# Designing a minibinder against a RelE/ParE family toxin

The target is a type II toxin-antitoxin system RelE/ParE family toxin from Bacillaceae.

Target sequence: MKIKWANQALEGFQNIKSQHFTMQETKEYKKSLVKNIEEKVSLLGTSIPVNEREWKGSYKLIIDKYIIYYSLSDDRTTCYIEYFKHSRQRR

Starting binder sequence: GLSRDEIENQIITVIIRFGMDADEQKEAKRRAKGDLRAWIRLLKASADPDDDFRARLDELEALL

All structures and binding outcomes here are computed predictions, and none comes from an experiment.

1. The first mutant changes binder Ile12 to Val, Gln25 to Tyr and Lys33 to Arg, and is predicted to bind worse than the starting design. At the start, Ile12 in helix 1 rests against target Trp5, Ala6, Asn7 and Leu10, while Gln25 in helix 2 hydrogen-bonds to target Gln14. Lys33, in a loop, makes no lasting contact. The mutant cannot be placed reliably on the target, so the cause is unclear. The starting design is kept.

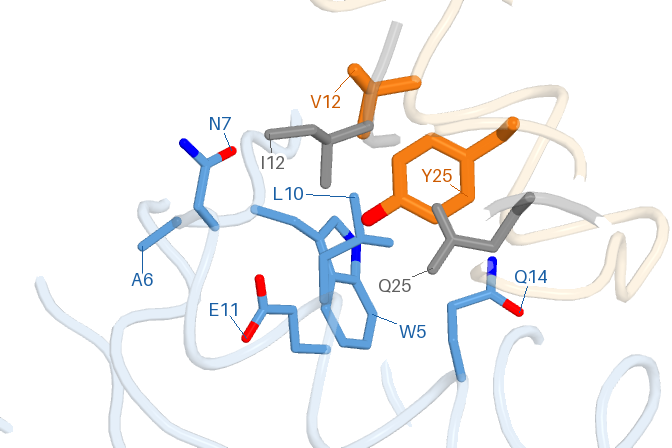
Ile12 to Val and Gln25 to Tyr near target Trp5, Asn7, Leu10 and Gln14, with old side chains gray, new ones orange and target residues blue. Each close-up shows one of several predicted models, with close polar atoms joined by dashes; only those that persist from model to model count as bonds in the text.

2. With binder Ile16 to Leu and Arg17 to Met in place, predicted binding falls. In helix 1, Ile16 meets a hydrophobic patch of target Trp5, Leu10, Phe13 and Val34, and Arg17 forms a salt bridge with target Glu38. The mutant's binding geometry is uncertain, but uncharged methionine cannot keep that bridge, and leucine's different branching may fit the patch less well. Neither substitution is retained.

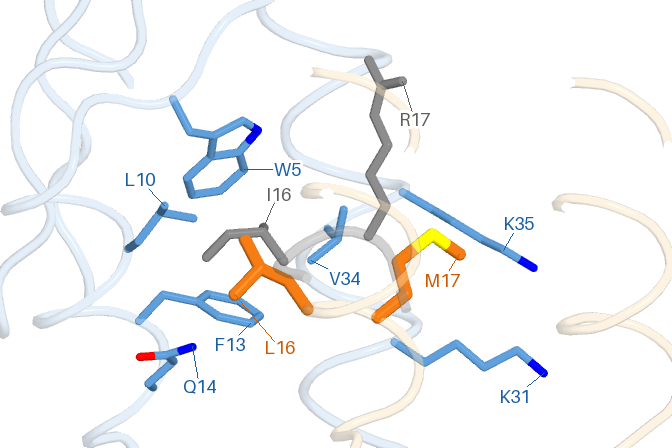
Ile16 to Leu and Arg17 to Met, with target Trp5, Leu10, Phe13 and Val34.

3. All told, the binder with Ile12 to Val, Ile16 to Ala and Leu42 to Ala is predicted to bind more strongly. Val12 still touches target Trp5, Asn7 and Leu10, Ala16 keeps only Trp5, and position 42 in helix 3 stays out of the interface. Meanwhile, binder Glu8 gains a hydrogen bond to target Asn7, and binder Ile15 reaches target Leu10. Smaller side chains may let helix 1 settle more favorably, even as they lose contacts of their own. This becomes the best design so far.

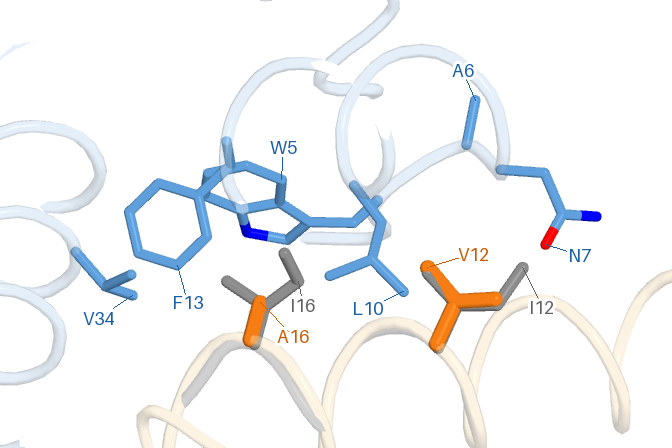
Ile12 to Val and Ile16 to Ala, with target Trp5, Asn7, Leu10, Phe13 and Val34.

4. Against the best design so far, the mutant with binder Asp5 to Glu, Ala16 to Val and Gln25 to Phe is predicted to be far worse. Beforehand, Ala16 lies against target Trp5 and Gln25 against target Gln14, while Asp5 has no stable partner. No dependable complex emerges afterward. Valine's branched side chain could crowd Trp5, though phenylalanine at 25 may also contribute. The mutant is dropped.

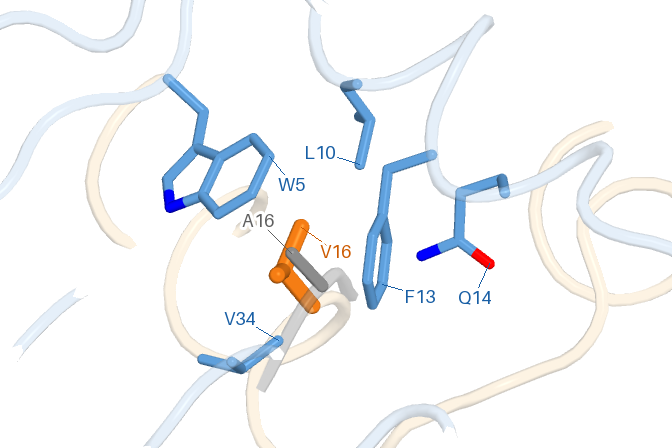
Ala16 to Val, with target Trp5, Leu10, Phe13 and Val34.

5. With binder Arg17 to Asp and Lys29 to Thr in place, modelled binding falls sharply. Arg17 pairs with target Glu38, and Lys29 in helix 2 hydrogen-bonds to target Asn7. The new contacts cannot be read with confidence, but aspartate would bring a negative charge toward Glu38, and threonine may be too short to reach Asn7. Both substitutions are discarded.

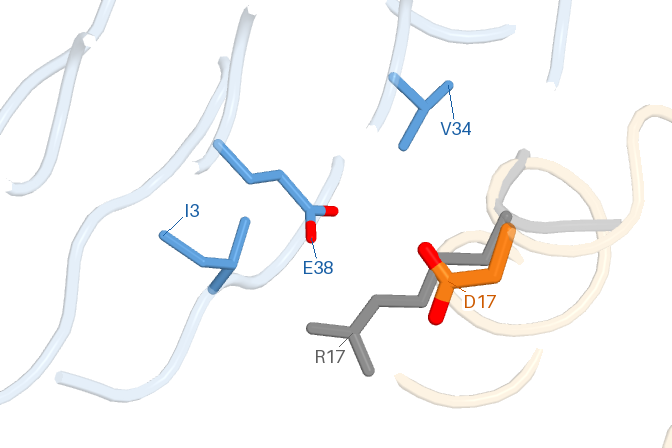
Arg17 to Asp, laid onto the earlier design's pose, with target Ile3, Val34 and Glu38.

6. Overall, the binder carrying Gly19 to Ala and Gln25 to Tyr is expected to bind more strongly. Gly19, in a loop, only grazes the target, whereas alanine's methyl group settles against target Lys27 and Lys30, whose long side chains offer nonpolar surface. Tyr25 keeps the contact with target Gln14, adds Leu10 and hydrogen-bonds to Glu11. The backbone of binder Phe18 gains a hydrogen bond to target Lys27, and binder Lys29 trades its bond to target Asn7 for a salt bridge with Glu11. Both substitutions go forward. Tyr25 also appears in mutant 1, so its value may depend on the surrounding residues.

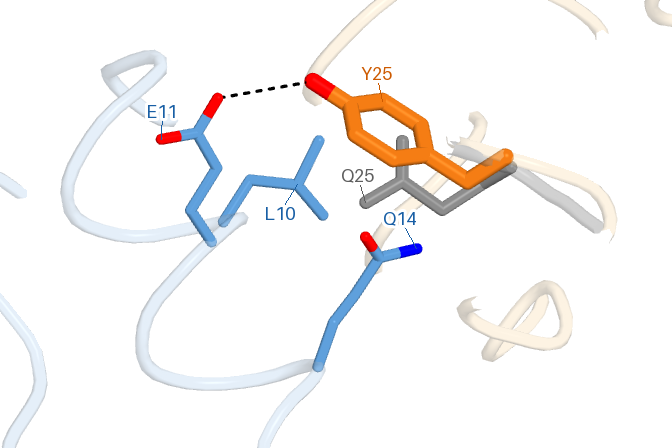
Gln25 to Tyr, with target Leu10, Glu11 and Gln14.

7. The mutant with binder Ala16 to Phe, Ala19 to Leu and Tyr25 to Asn is computed to be far worse than the best design so far. Its placement is unresolved, leaving only the old contacts as a guide. The alanines sit against target Trp5, Lys27 and Lys30, where larger groups may not fit, and asparagine probably cannot span target Leu10, Glu11 and Gln14 as tyrosine does. None is kept.

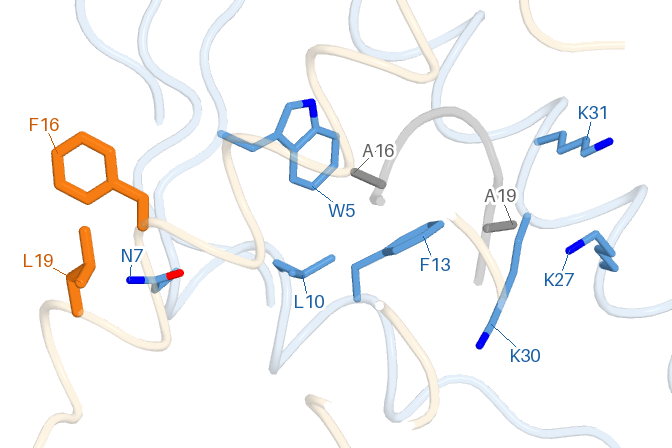
Ala16 to Phe and Ala19 to Leu, overlaid on the earlier design's pose, with target Trp5, Phe13, Lys27 and Lys30.

8. With binder Val12 to Phe and Met20 to Leu in place, predicted binding drops steeply. Phe12 touches target Trp5, Asn7 and Leu10, as valine does, and adds Ala6. Loop residue 20 keeps its backbone hydrogen bond to target Gln14. However, binder Phe18 and Lys29 lose their links to target Lys27 and Glu11, respectively. The bulky ring may shift the binder, gaining a local contact at the expense of the overall fit. The mutant is set aside.

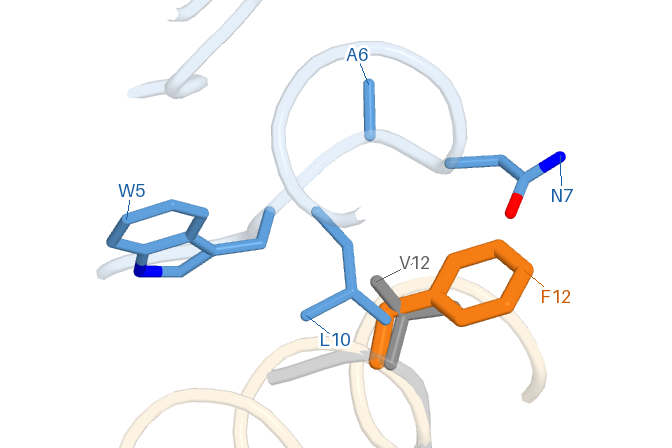
Val12 to Phe, with target Trp5, Ala6, Asn7 and Leu10.

9. Taken together, binder Ile15 to Val and Phe18 to Gly give stronger predicted binding. Val15 still meets target Leu10. Gly18, at the end of helix 1, loses the backbone hydrogen bond to target Lys27 and only brushes Lys27 and Lys31. Binder Ala19 also loses target Lys27, and binder Lys29 its bridge to target Glu11, but binder Asn9 gains a hydrogen bond to the backbone of target Trp5. Less bulk may improve the seating of the helix, although the contacts alone do not explain the gain. This is now the best design so far.

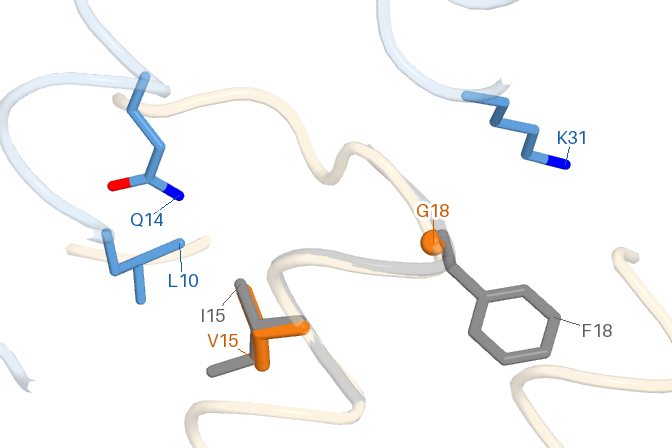
Ile15 to Val and Phe18 to Gly, with target Leu10, Gln14 and Lys31.

10. Compared with that design, the mutant with binder Thr13 to Asn, Gly18 to Gln and Asp21 to Phe is predicted to be far worse. Thr13 in helix 1 both leans on target Trp5 and hydrogen-bonds to its backbone, while Gly18 and loop residue Asp21 make only glancing contacts. No trustworthy bound structure results. Asparagine may miss threonine's bonding geometry, or the added bulk at 18 and 21 may interfere. The mutant is not adopted.

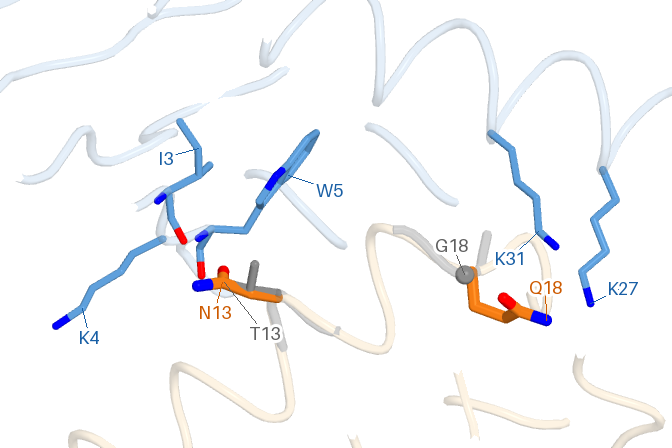
Thr13 to Asn and Gly18 to Gln, laid onto the earlier design's pose, with target Trp5, Lys27 and Lys31.

11. With binder Ala16 to Asp and Ala19 to Glu in place, computed binding falls a long way. The alanines contact target Trp5 and Lys30, respectively, and their replacements cannot be positioned reliably. Glutamate near lysine might look attractive, but it needs more room than alanine, and burying aspartate against tryptophan would probably cost the charge its surrounding water. Both alanines stay.

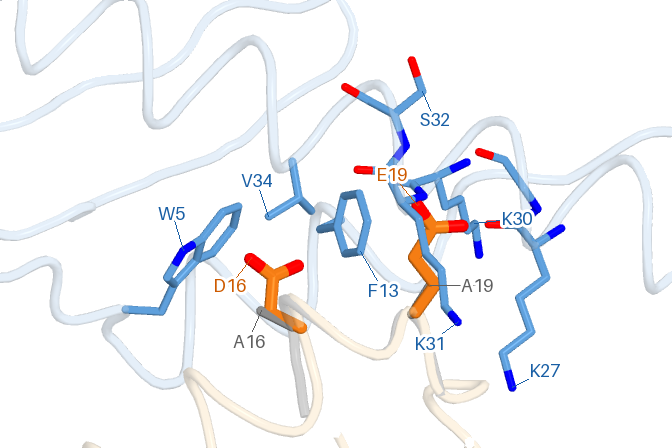
Ala16 to Asp and Ala19 to Glu, overlaid on the earlier design's pose, with target Trp5, Phe13, Lys27, Lys30 and Lys31.

12. All told, the binder with Arg17 to Lys, Gly18 to Gln and Lys29 to Tyr is predicted to bind much more weakly. Arg17 lies along target Val34 and Glu38 as well as forming its salt bridge, whereas Gly18 and Lys29 hardly engage the target. Lysine preserves the charge but perhaps not the packing, and glutamine again enlarges position 18. Without a credible model of the complex, these remain guesses. Nothing is carried forward.

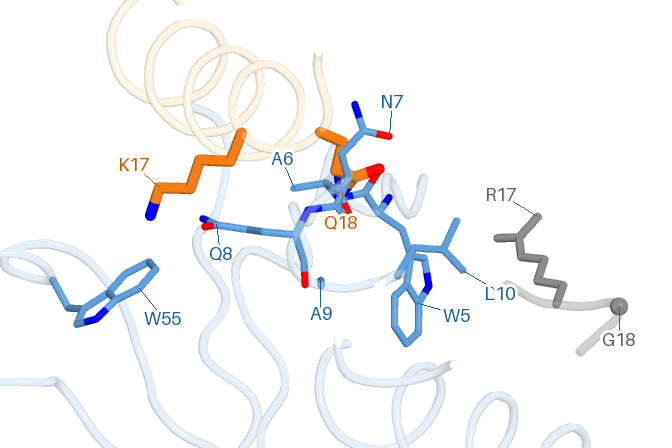
Arg17 to Lys and Gly18 to Gln, laid onto the earlier design's pose, with target Trp5, Asn7, Leu10 and Trp55.

13. Against the best design so far, the mutant with binder Leu2 to Pro, Asp5 to Glu and Phe53 to Leu is predicted to be better. These positions lie in the opening loop, helix 1 and helix 4, and none holds a contact with the target before or after. The contacts therefore offer no explanation, though an effect on the binder's own fold is possible. All three are kept.

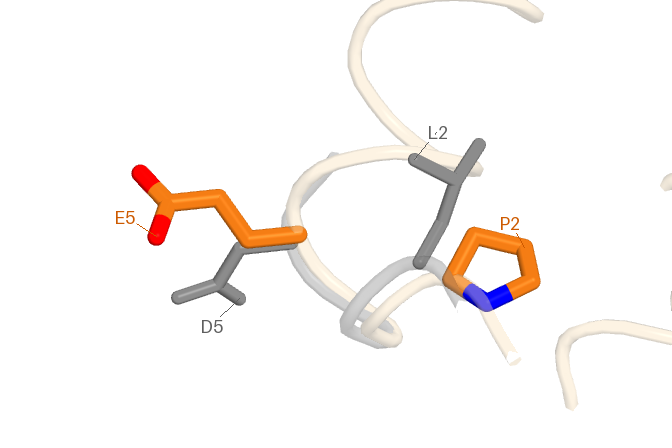
Leu2 to Pro and Asp5 to Glu, with no target residue close enough to draw.

14. With binder Lys33 to Arg and Asp52 to Glu in place, predicted binding stays about level. Both substitutions conserve charge, one in a loop and one in helix 4, and neither position engages the target consistently in either form, which probably accounts for the lack of effect. The best design so far is unchanged.

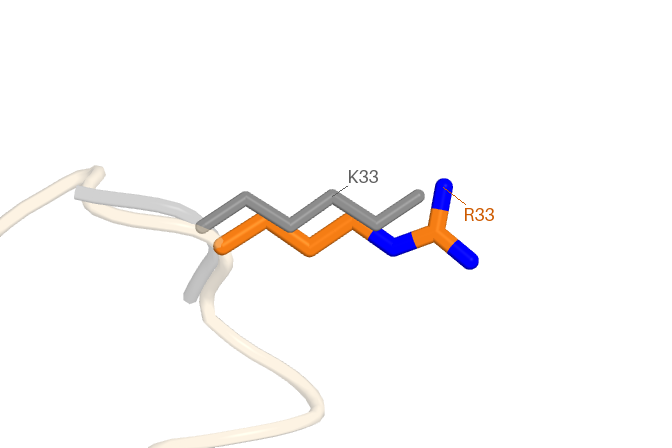
Lys33 to Arg, with no target residue near enough to show.

15. Overall, the binder with Arg17 to Tyr, Gly18 to Glu and Ala22 to Thr is expected to bind far more weakly. Tyrosine cannot reproduce the salt bridge from Arg17 to target Glu38. Glutamate adds bulk near target Lys27 and Lys31, and threonine enlarges a helix 2 residue resting on target Gln14. Any of these could matter, and the mutant's arrangement is too uncertain to distinguish them. It is dropped.

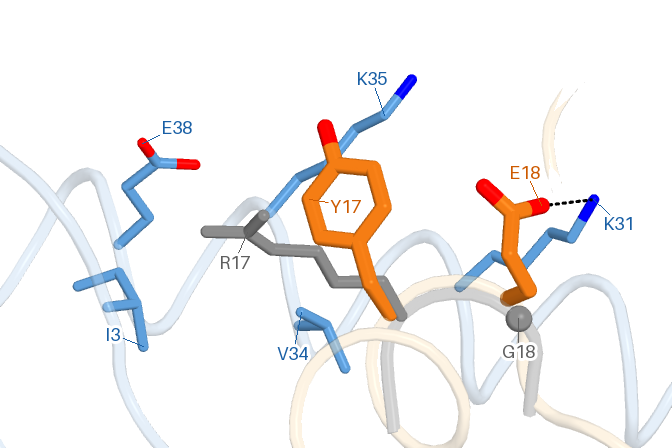
Arg17 to Tyr and Gly18 to Glu, with target Lys31, Val34, Lys35 and Glu38.

16. The mutant with binder Arg31 to Glu, Ala45 to Arg and Arg56 to Ala is computed to be roughly equivalent to the best design so far. These sites, in helices 2, 3 and 4, have no persistent target partners before or after. Binder Asp48 gains a salt bridge with target Lys27 without evident benefit, perhaps because such pairs contribute little when exposed to water. The substitutions are not retained.

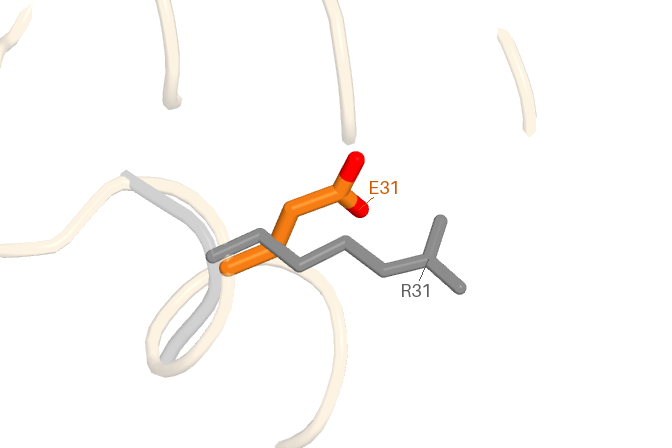
Arg31 to Glu, with no target residue within drawing range.

17. With binder Thr13 to Val and Arg17 to Lys in place, predicted binding falls. Valine resembles threonine in shape but lacks its hydroxyl: the hydrogen bond to the target Trp5 backbone disappears, and Val13 only skims target Ile3, Lys4 and Trp5. Lys17 keeps the salt bridge with target Glu38 but loses arginine's packing against Val34 and Glu38. Binder Val12 also loses touch with target Asn7. Either substitution could be responsible, and neither is kept.

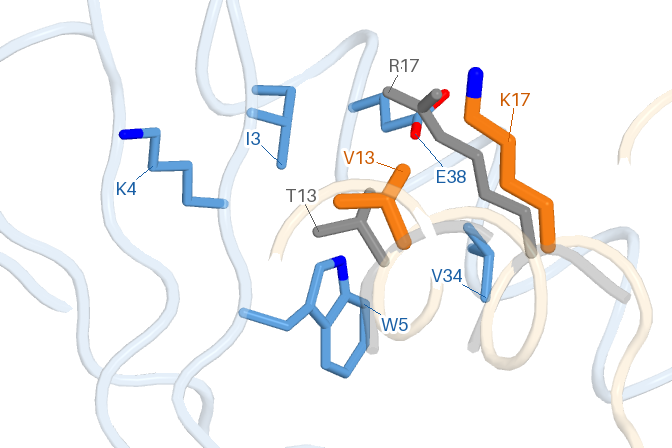
Thr13 to Val and Arg17 to Lys, with target Ile3, Lys4, Trp5, Val34 and Glu38.

The best design overall is mutant 13, which also inherits the substitutions of mutants 3, 6 and 9. It is predicted to bind far better than the start, and its interface is modelled with confidence.

Final binder sequence: GPSREEIENQIVTVVARGAMDADEYKEAKRRAKGDLRAWIRALKASADPDDDLRARLDELEALL

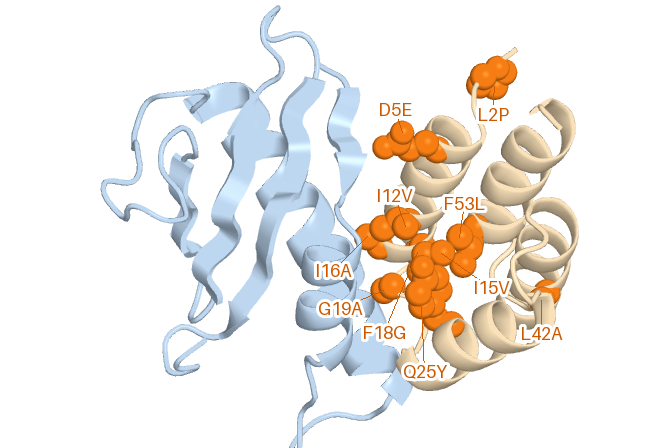
The whole final complex, with the target pale blue, the binder pale orange and side chains that differ from the start as orange spheres.

The predictions favor a binder whose first helix presents compact side chains to target Trp5 and Leu10: valine at 12 and 15, and alanine at 16. Two polar residues appear to anchor this helix. Binder Thr13 offers a hydroxyl to the backbone of target Trp5, and binder Arg17 supplies both a positive charge for target Glu38 and packing against Val34. Where the helix ends, small residues are favored, with binder Gly18 followed by Ala19 against target Lys30.

Target Gln14 is held by the backbone of binder Met20 and by Ala22 and Tyr25. The tyrosine ring also covers target Leu10, although its earlier hydrogen bond to target Glu11 is not among the final contacts. Binder Asp50 adds a salt bridge to target Lys31.

The predictions argue against an aromatic ring at binder position 12, side chains larger than alanine at 16 or 19, glutamine or glutamate at 18, and replacing Thr13 or Arg17, even with close relatives. Every mutant combines substitutions, so these preferences are inferred from patterns and not established one position at a time. Together they favor a close fit of small side chains along helix 1, with its polar anchors intact.